Nanobody variants against an Actinomycetota transcriptional regulator

Target sequence: MFDTDQYWVQAAPFRALVARFLDLTGLPWPLIARHAGVPPAVVHRLLYGRDGRAPGRIPSDCARRLLAVDETQLVRLARDRYR

Starting nanobody: DVQLVESGGGVVQPGGSLRLSCVASGYTDAIYEIGWYRQAPGKEREKVAHIDVLGEINYADSAKGRFTISRDESKNTVYLQMNSLRPEDTAAYYCRARHLLTRVDYWGQGTLVTVSS

Co-folded model of the target and the binder:
């Protein structure tokens, strides 16, 4: 479905989405990346940029994975970190 | 907030063409759907075309093959190229954007398109 049709999409909405996941849960961004199945470098670049510059685009597969994240499951993951 | 301003409407003869523009301003970073709707007098507003956050384009059946939606991200502008216009395309055309985080719809003021002899 998307394995051979990789393309690049506008990054800004997905930066906003990852920022929301962080704000909602308090989870470290690497756990958000792992949960979404997105390479950590992509998430790091979304949040912090490279050389002080935010990316303009991200791979479509990464975008789809971020859109598929269920916020309820993220909240549950955050709660499970409490002992 | 997001503001949307449409332009490019007018009066054309059947078979003619028009290009509508929608300029978005304000807090646009999290807009994940943007597109065009229309409303003819006495009818309900209906979708014409939109571009989602993945860049995928959807057209209403009435627009397929005649209308083309496109986007210029550097100008925060979305276009609707309308070819082979018909009298039934006569309507007020509205730009609509949906915000990812709030899920709020933003609408422009509309631009009038009249297709008549």
């Amino acid at each position: 479905m998307f394995d051979t049709d990789q393309y690049w999409v506008q990054a800004a909405p997905f930066r906003a989405l990852v920022a929301r996941f962080l704000d909602l849960t308090g989870l470290p961004w690497p756990l958000i990346a792992r949960h979404a199945g997105v390479p950590p470098a992509v998430v790091h670049r979304l949040l912090y940029g490279r050389d002080g510059r935010a990316p303009g685009r991200i791979p479509s597969d990464c975008a789809r994975r971020l859109l598929a994240v269920d916020e309820t499951q993220l909240v549950r993951l955050a709660r499970d970190r409490y002992r | 907030d997001v503001q949307l301003v449409e332009s490019g409407g007018g009066v054309v003869q059947p078979g003619g063409s028009l290009r509508l523009s929608c300029v978005a301003s304000g807090y646009t970073d999290a807009i994940y759907e943007i597109g065009w709707y229309r409303q003819a007098p006495g009818k309900e507003r209906e979708k014409v075309a939109h571009i989602d956050v993945l860049g995928e384009i959807n057209y209403a059946d009435s627009a397929k093959g005649r209308f083309t939606i496109s986007r210029d991200e550097s100008k925060n502008t979305v276009y609707l190229q309308m070819n082979s216009l018909r009298p039934e395309d006569t309507a007020a055309y509205y730009c609509r954007a949906r915000h990812l985080l709030t899920r709020v719809d933003y609408w422009g003021q509309g631009t009038l398109v009249t297709v008549s002899s």

The site lay on the target's helical residues Ala12, Pro13, Phe14, Ala16, Leu17, Arg20, Ser60, Ala63, Arg64 and Leu67, bordered by loop residue Tyr7 and strand residues Trp8, Val9, Gln10 and Arg57. All structures and binding effects here were computed, not measured. Replacements refer to the nanobody, numbered sequentially rather than by an antibody scheme.

The first variant changed CDR1 aspartate 29 to leucine in the starting design, which had no reliable pose. The predicted outcome was a loss of binding. The variant could not be placed either, so no contacts explained this.

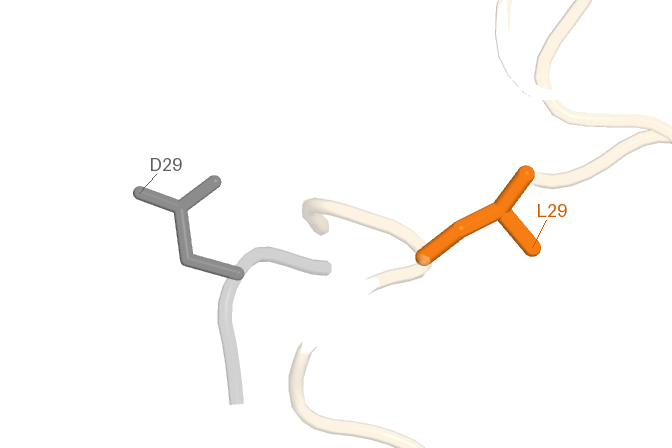
Aspartate 29 to leucine, with the old binder overlaid on the new pose (old side chain gray, new orange; target residues, blue in other close-ups, are too distant to draw). Each close-up shows one of several predicted models, with close polar atoms joined by dashes; the discussion ignores those that don't recur across predictions.

Again from the unplaced start, CDR2 glutamate 56 to asparagine was paired with CDR3 leucine 101 to isoleucine. The pair was computed to be better and became the best design so far. Ile101 packed against target Ala16 and Arg20, while Asn56 made no lasting contact. Nonpolar packing or the removed charge may have helped; the two were not separated.

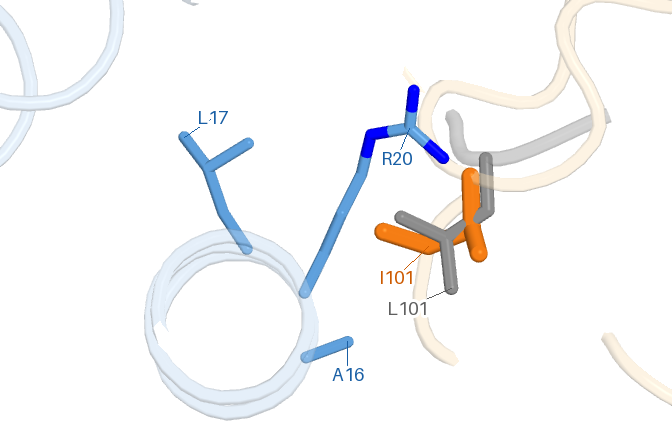
Leucine 101 to isoleucine, beside target Ala16, Leu17 and Arg20.

CDR3 histidine 99 to aspartate altered a residue with no stable target contact. Swapped into the best design so far, it impaired predicted binding. The pose became uncertain, for reasons the contacts did not reveal.

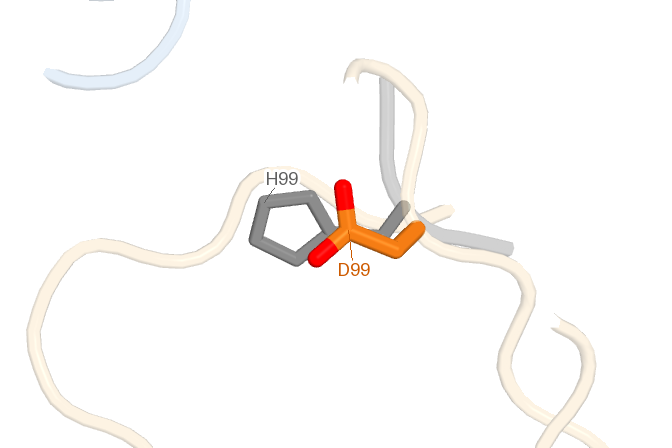
Histidine 99 to aspartate, with no target residue close enough to draw.

CDR3 arginine 103 to histidine replaced a side chain that formed a salt bridge with target Glu71 but lay near the like-charged target Arg20. This was predicted to disfavor complex formation. No reliable pose remained, perhaps because a short, mostly neutral histidine could not maintain the bridge.

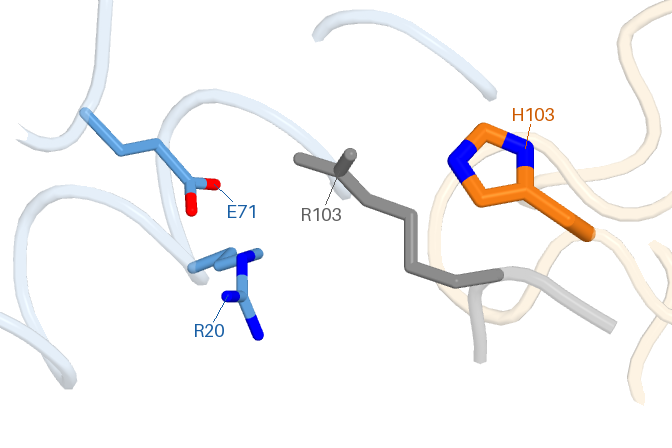
Arginine 103 to histidine, with target Arg20 and Glu71.

CDR1 tyrosine 32 to valine came with CDR2 leucine 54 to tyrosine. Both old residues touched target Leu67; Leu54 also touched target Ala63 and made a backbone hydrogen bond to target Tyr7. Together they greatly reduced predicted binding and left the pose unresolved. A ring at 54 may have been too bulky, though either replacement could have been responsible.

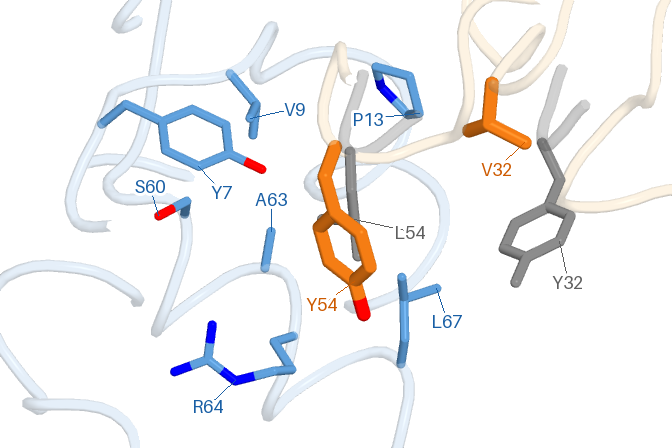
Tyrosine 32 to valine and leucine 54 to tyrosine, near target Tyr7, Ala63 and Leu67.

Arginine 103 to asparagine revisited the residue between target Arg20 and Glu71. Compared with the best design so far, the variant showed lower computed affinity. It had no dependable pose, and a neutral amide, like histidine, probably could not substitute in the salt bridge.

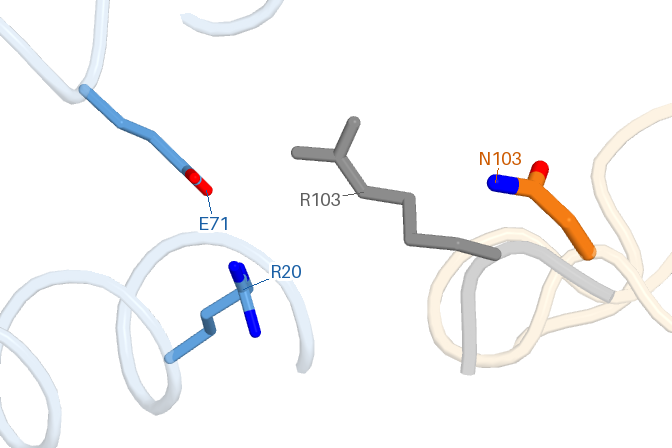
Arginine 103 to asparagine, with target Arg20 and Glu71.

CDR1 alanine 30 to serine accompanied CDR2 isoleucine 57 to proline. Ala30 grazed target Pro13 and Ala16, and Ile57 had no persistent contact. The predicted result was a large loss of binding. The pose was lost, possibly because proline, which restricts the backbone, distorted CDR2, although serine was not ruled out.

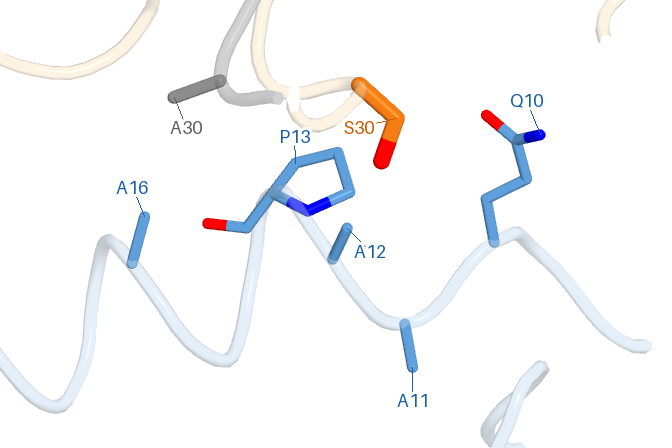
Alanine 30 to serine, overlaid on the earlier pose near target Ala12, Pro13 and Ala16.

Aspartate 29 to glutamate and alanine 30 to leucine lengthened two residues, the first resting on target Ala12 and the second brushing target Pro13 and Ala16. The model judged this worse than the best design so far. It gave no clear pose, which may reflect limited room against that helix.

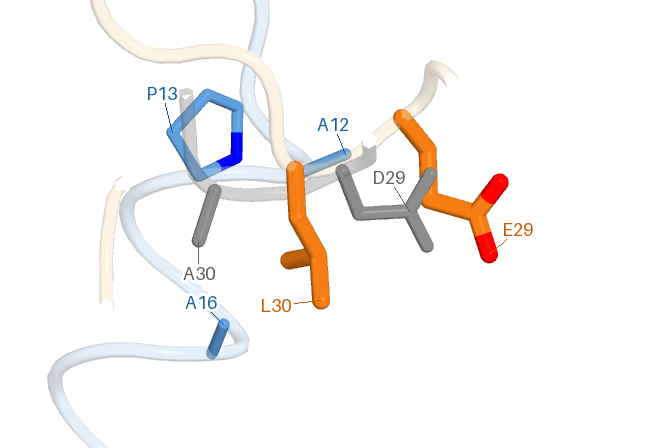
Aspartate 29 to glutamate and alanine 30 to leucine, by target Ala12, Pro13 and Ala16.

Aspartate 29 to alanine and arginine 103 to lysine changed the residues contacting target Ala12 and Glu71, respectively. Introduced together, they impaired modelled binding. Placement was again uncertain. Lysine kept the charge, so reduced reach at either position was a possible cause.

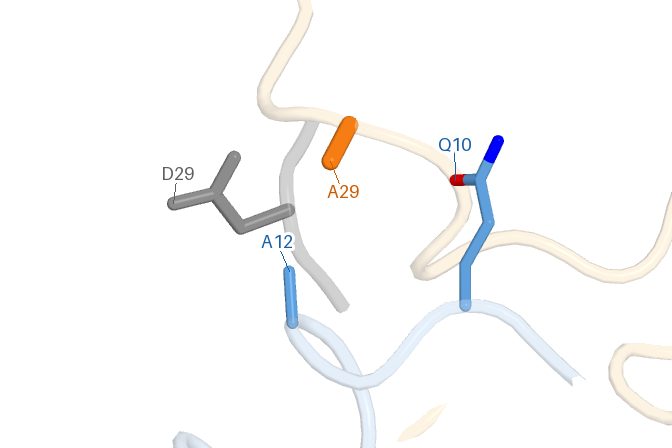
Aspartate 29 to alanine, near target Gln10 and Ala12.

CDR2 valine 53 to asparagine replaced a residue packed against target Pro13 and Phe14. It was predicted to strongly disfavor the complex. No convincing pose survived, probably because an amide sheds water at a cost that this nonpolar surface cannot repay with hydrogen bonds.

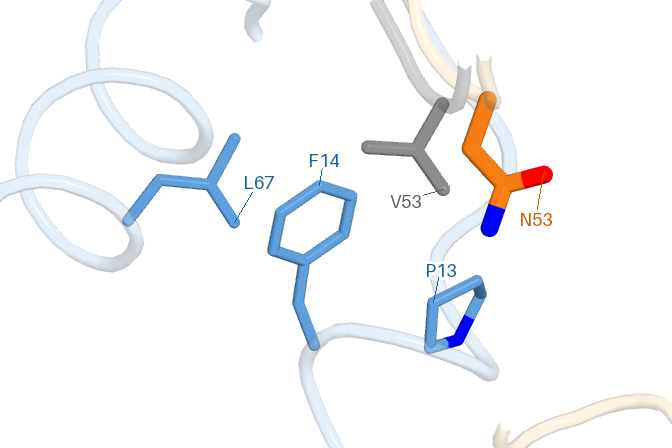
Valine 53 to asparagine, overlaid on the earlier pose with target Pro13, Phe14 and Leu67.

Tyrosine 32 to glycine removed the ring lying against target Leu67. In this binder it greatly boosted predicted binding, giving a new best design so far. Gly32 made no steady contact, but CDR3 contacts shifted: Leu100 traded target Leu17 for Pro13, and Ile101 gained target Leu17. Arg103 lost both its salt bridge and its closeness to target Arg20. Removing the side chain may have let the loops settle more snugly.

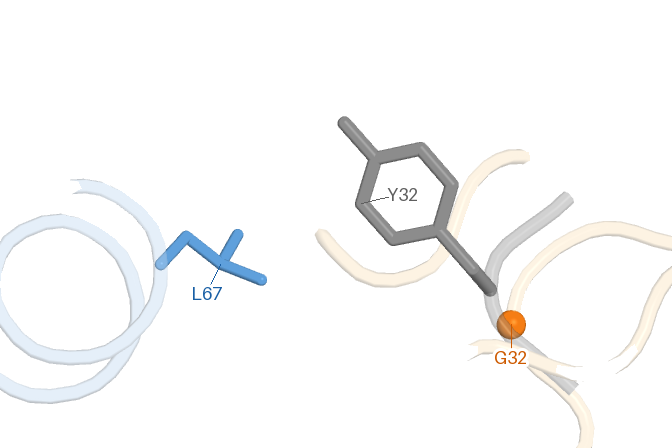
Tyrosine 32 to glycine, beside target Leu67.

Valine 53 to leucine enlarged a residue now touching target Pro13, Phe14 and Leu67. Relative to the Gly32 design, computed affinity fell. Leu53 kept the first two contacts but lost Leu67, and Ile101 lost target Ala16. The spot seemed to need valine's compact shape as well as its nonpolar character.

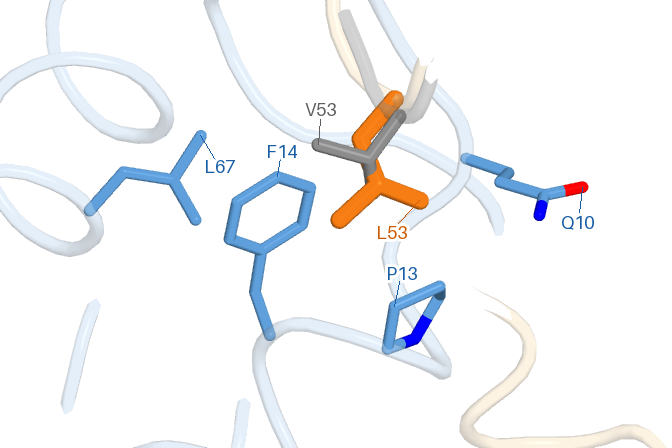
Valine 53 to leucine, among target Pro13, Phe14 and Leu67.

Leucine 54 to methionine changed the residue packed on target Ala63, Arg64 and Leu67 and backbone-bonded to target Tyr7. The prediction was no real change in binding, and leucine stayed. Met54 kept all these contacts and also reached target Ser60, suggesting that a flexible nonpolar chain filled the space about equally well.

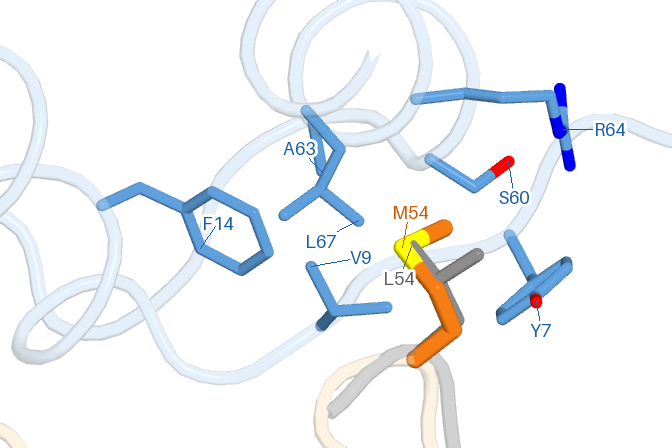
Leucine 54 to methionine, with target Tyr7, Ser60, Ala63, Arg64 and Leu67.

CDR2 glycine 55 to isoleucine was combined with arginine 103 to lysine; neither old residue had a steady target contact by then. The combination was computed to be better and became the best design so far. Ile55 packed against target Tyr7 and Val9, while Lys103 made no stable contact. The added nonpolar packing was the likelier cause, though it was not tested alone.

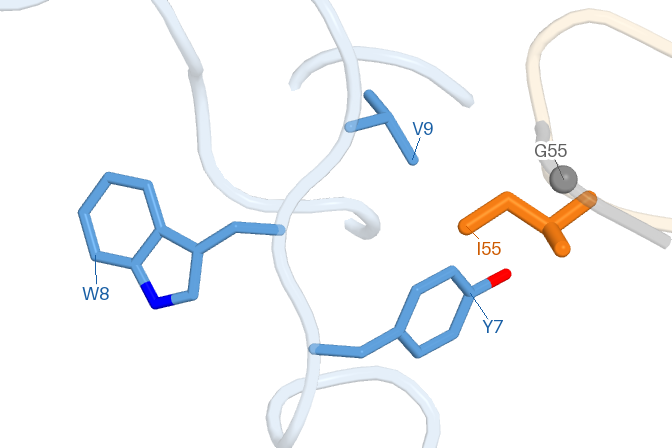
Glycine 55 to isoleucine, beside target Tyr7, Trp8 and Val9.

Valine 53 to leucine was then paired with isoleucine 101 to methionine. Val53 touched target Pro13, Phe14 and Leu67, and Ile101 touched target Ala16, Leu17 and Arg20. Placed in the best design so far, the pair impaired predicted binding. Met101 kept its partners, but Leu53 and Leu100 lost target Leu67, Asp29 lost target Ala12, and Leu100 picked up target Leu17. Leu53 was the likely cause, given its earlier result alone.

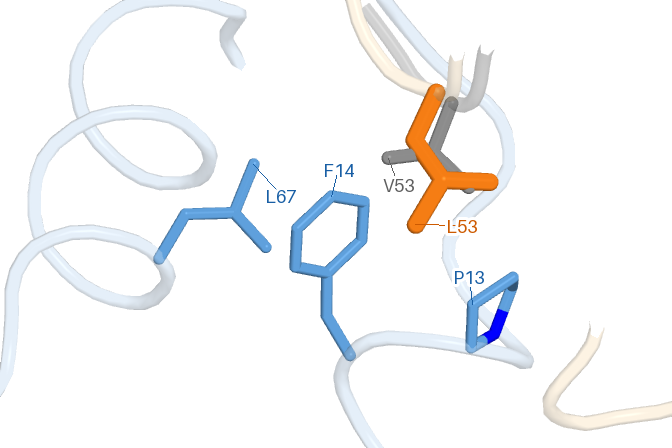
Valine 53 to leucine, with target Pro13, Phe14 and Leu67.

Leucine 54 to glutamine returned to the residue against target Tyr7, Ala63, Arg64 and Leu67. It was expected to heavily disfavor complex formation. The pose became unreliable. Since similarly sized methionine was tolerated, the polar amide was probably the problem.

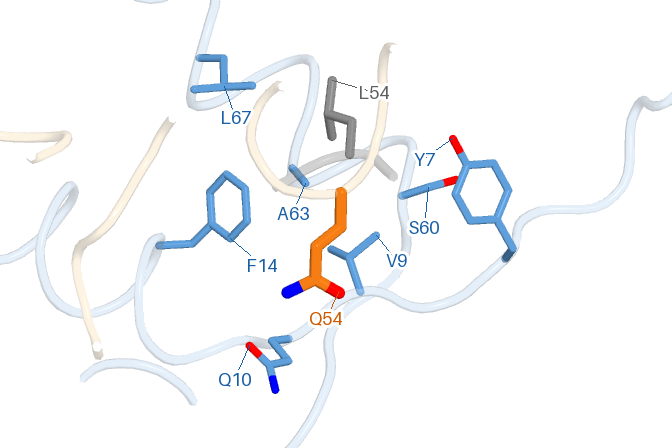
Leucine 54 to glutamine, near target Tyr7, Phe14, Ala63 and Leu67.

Aspartate 29 to tyrosine and leucine 54 to isoleucine altered the contact with target Ala12 and the packing on target Ala63, Arg64 and Leu67. In this binder they sharply reduced modelled binding. Tyr29 only skimmed target Ala12 and Pro13. Ile54 kept the backbone bond to target Tyr7 but lost Arg64, and Leu100 lost target Leu67. Either the large ring or isoleucine's branching near the backbone could have loosened the fit.

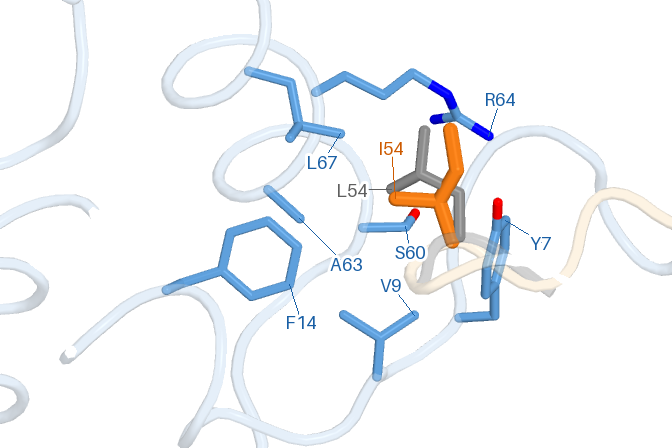
Leucine 54 to isoleucine, with target Tyr7, Ala63, Arg64 and Leu67.

Asparagine 56 to arginine, at a position without lasting contact, came with isoleucine 101 to leucine, against target Ala16, Leu17 and Arg20. Compared with the best design so far, predicted affinity was about the same, and neither was kept. Arg56 found no steady partner and Leu101 made the same contacts, suggesting some tolerance at both positions.

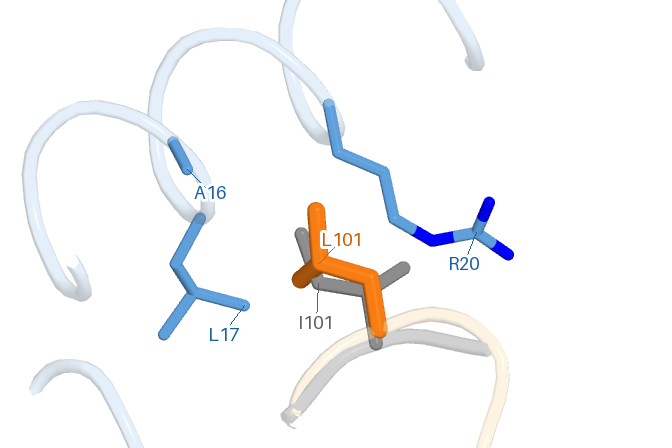
Isoleucine 101 to leucine, against target Ala16, Leu17 and Arg20.

The best design overall carried Gly32, Ile55, Asn56, Ile101 and Lys103. It had a confidently modelled interface and was predicted to bind far better than the start.

Final sequence: DVQLVESGGGVVQPGGSLRLSCVASGYTDAIGEIGWYRQAPGKEREKVAHIDVLININYADSAKGRFTISRDESKNTVYLQMNSLRPEDTAAYYCRARHLITKVDYWGQGTLVTVSS

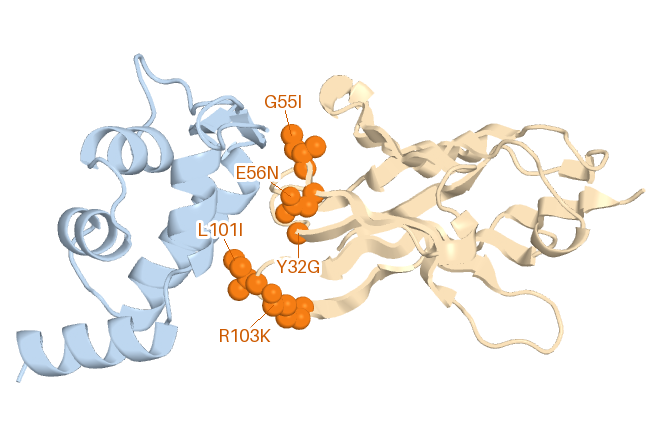
The final complex, target pale blue and binder pale orange, with side chains that differ from the start as orange spheres.

Overall, the predictions favored well-fitted nonpolar side chains in CDR2 and CDR3. In CDR2 this meant compact valine at 53 against target Pro13, Phe14 and Leu67; leucine or methionine at 54 against target Ala63, Arg64 and Leu67, with a backbone bond to target Tyr7; and probably isoleucine at 55 over target Tyr7 and Val9. In CDR3, Leu100 covered target Pro13 and Leu67, and isoleucine or leucine at 101 covered target Ala16, Leu17 and Arg20. Glycine was much preferred to tyrosine at 32.

Binder Asp29 rested on target Ala12, and every variant replacing it fared worse, though usually alongside another replacement. Framework Glu73, never varied, packed on target Gln10 and formed a salt bridge with target Arg57. The predictions argued against polar amides at 53 or 54, leucine at 53 and aspartate at 99 and, less certainly, against tyrosine or isoleucine at 54 and proline at 57.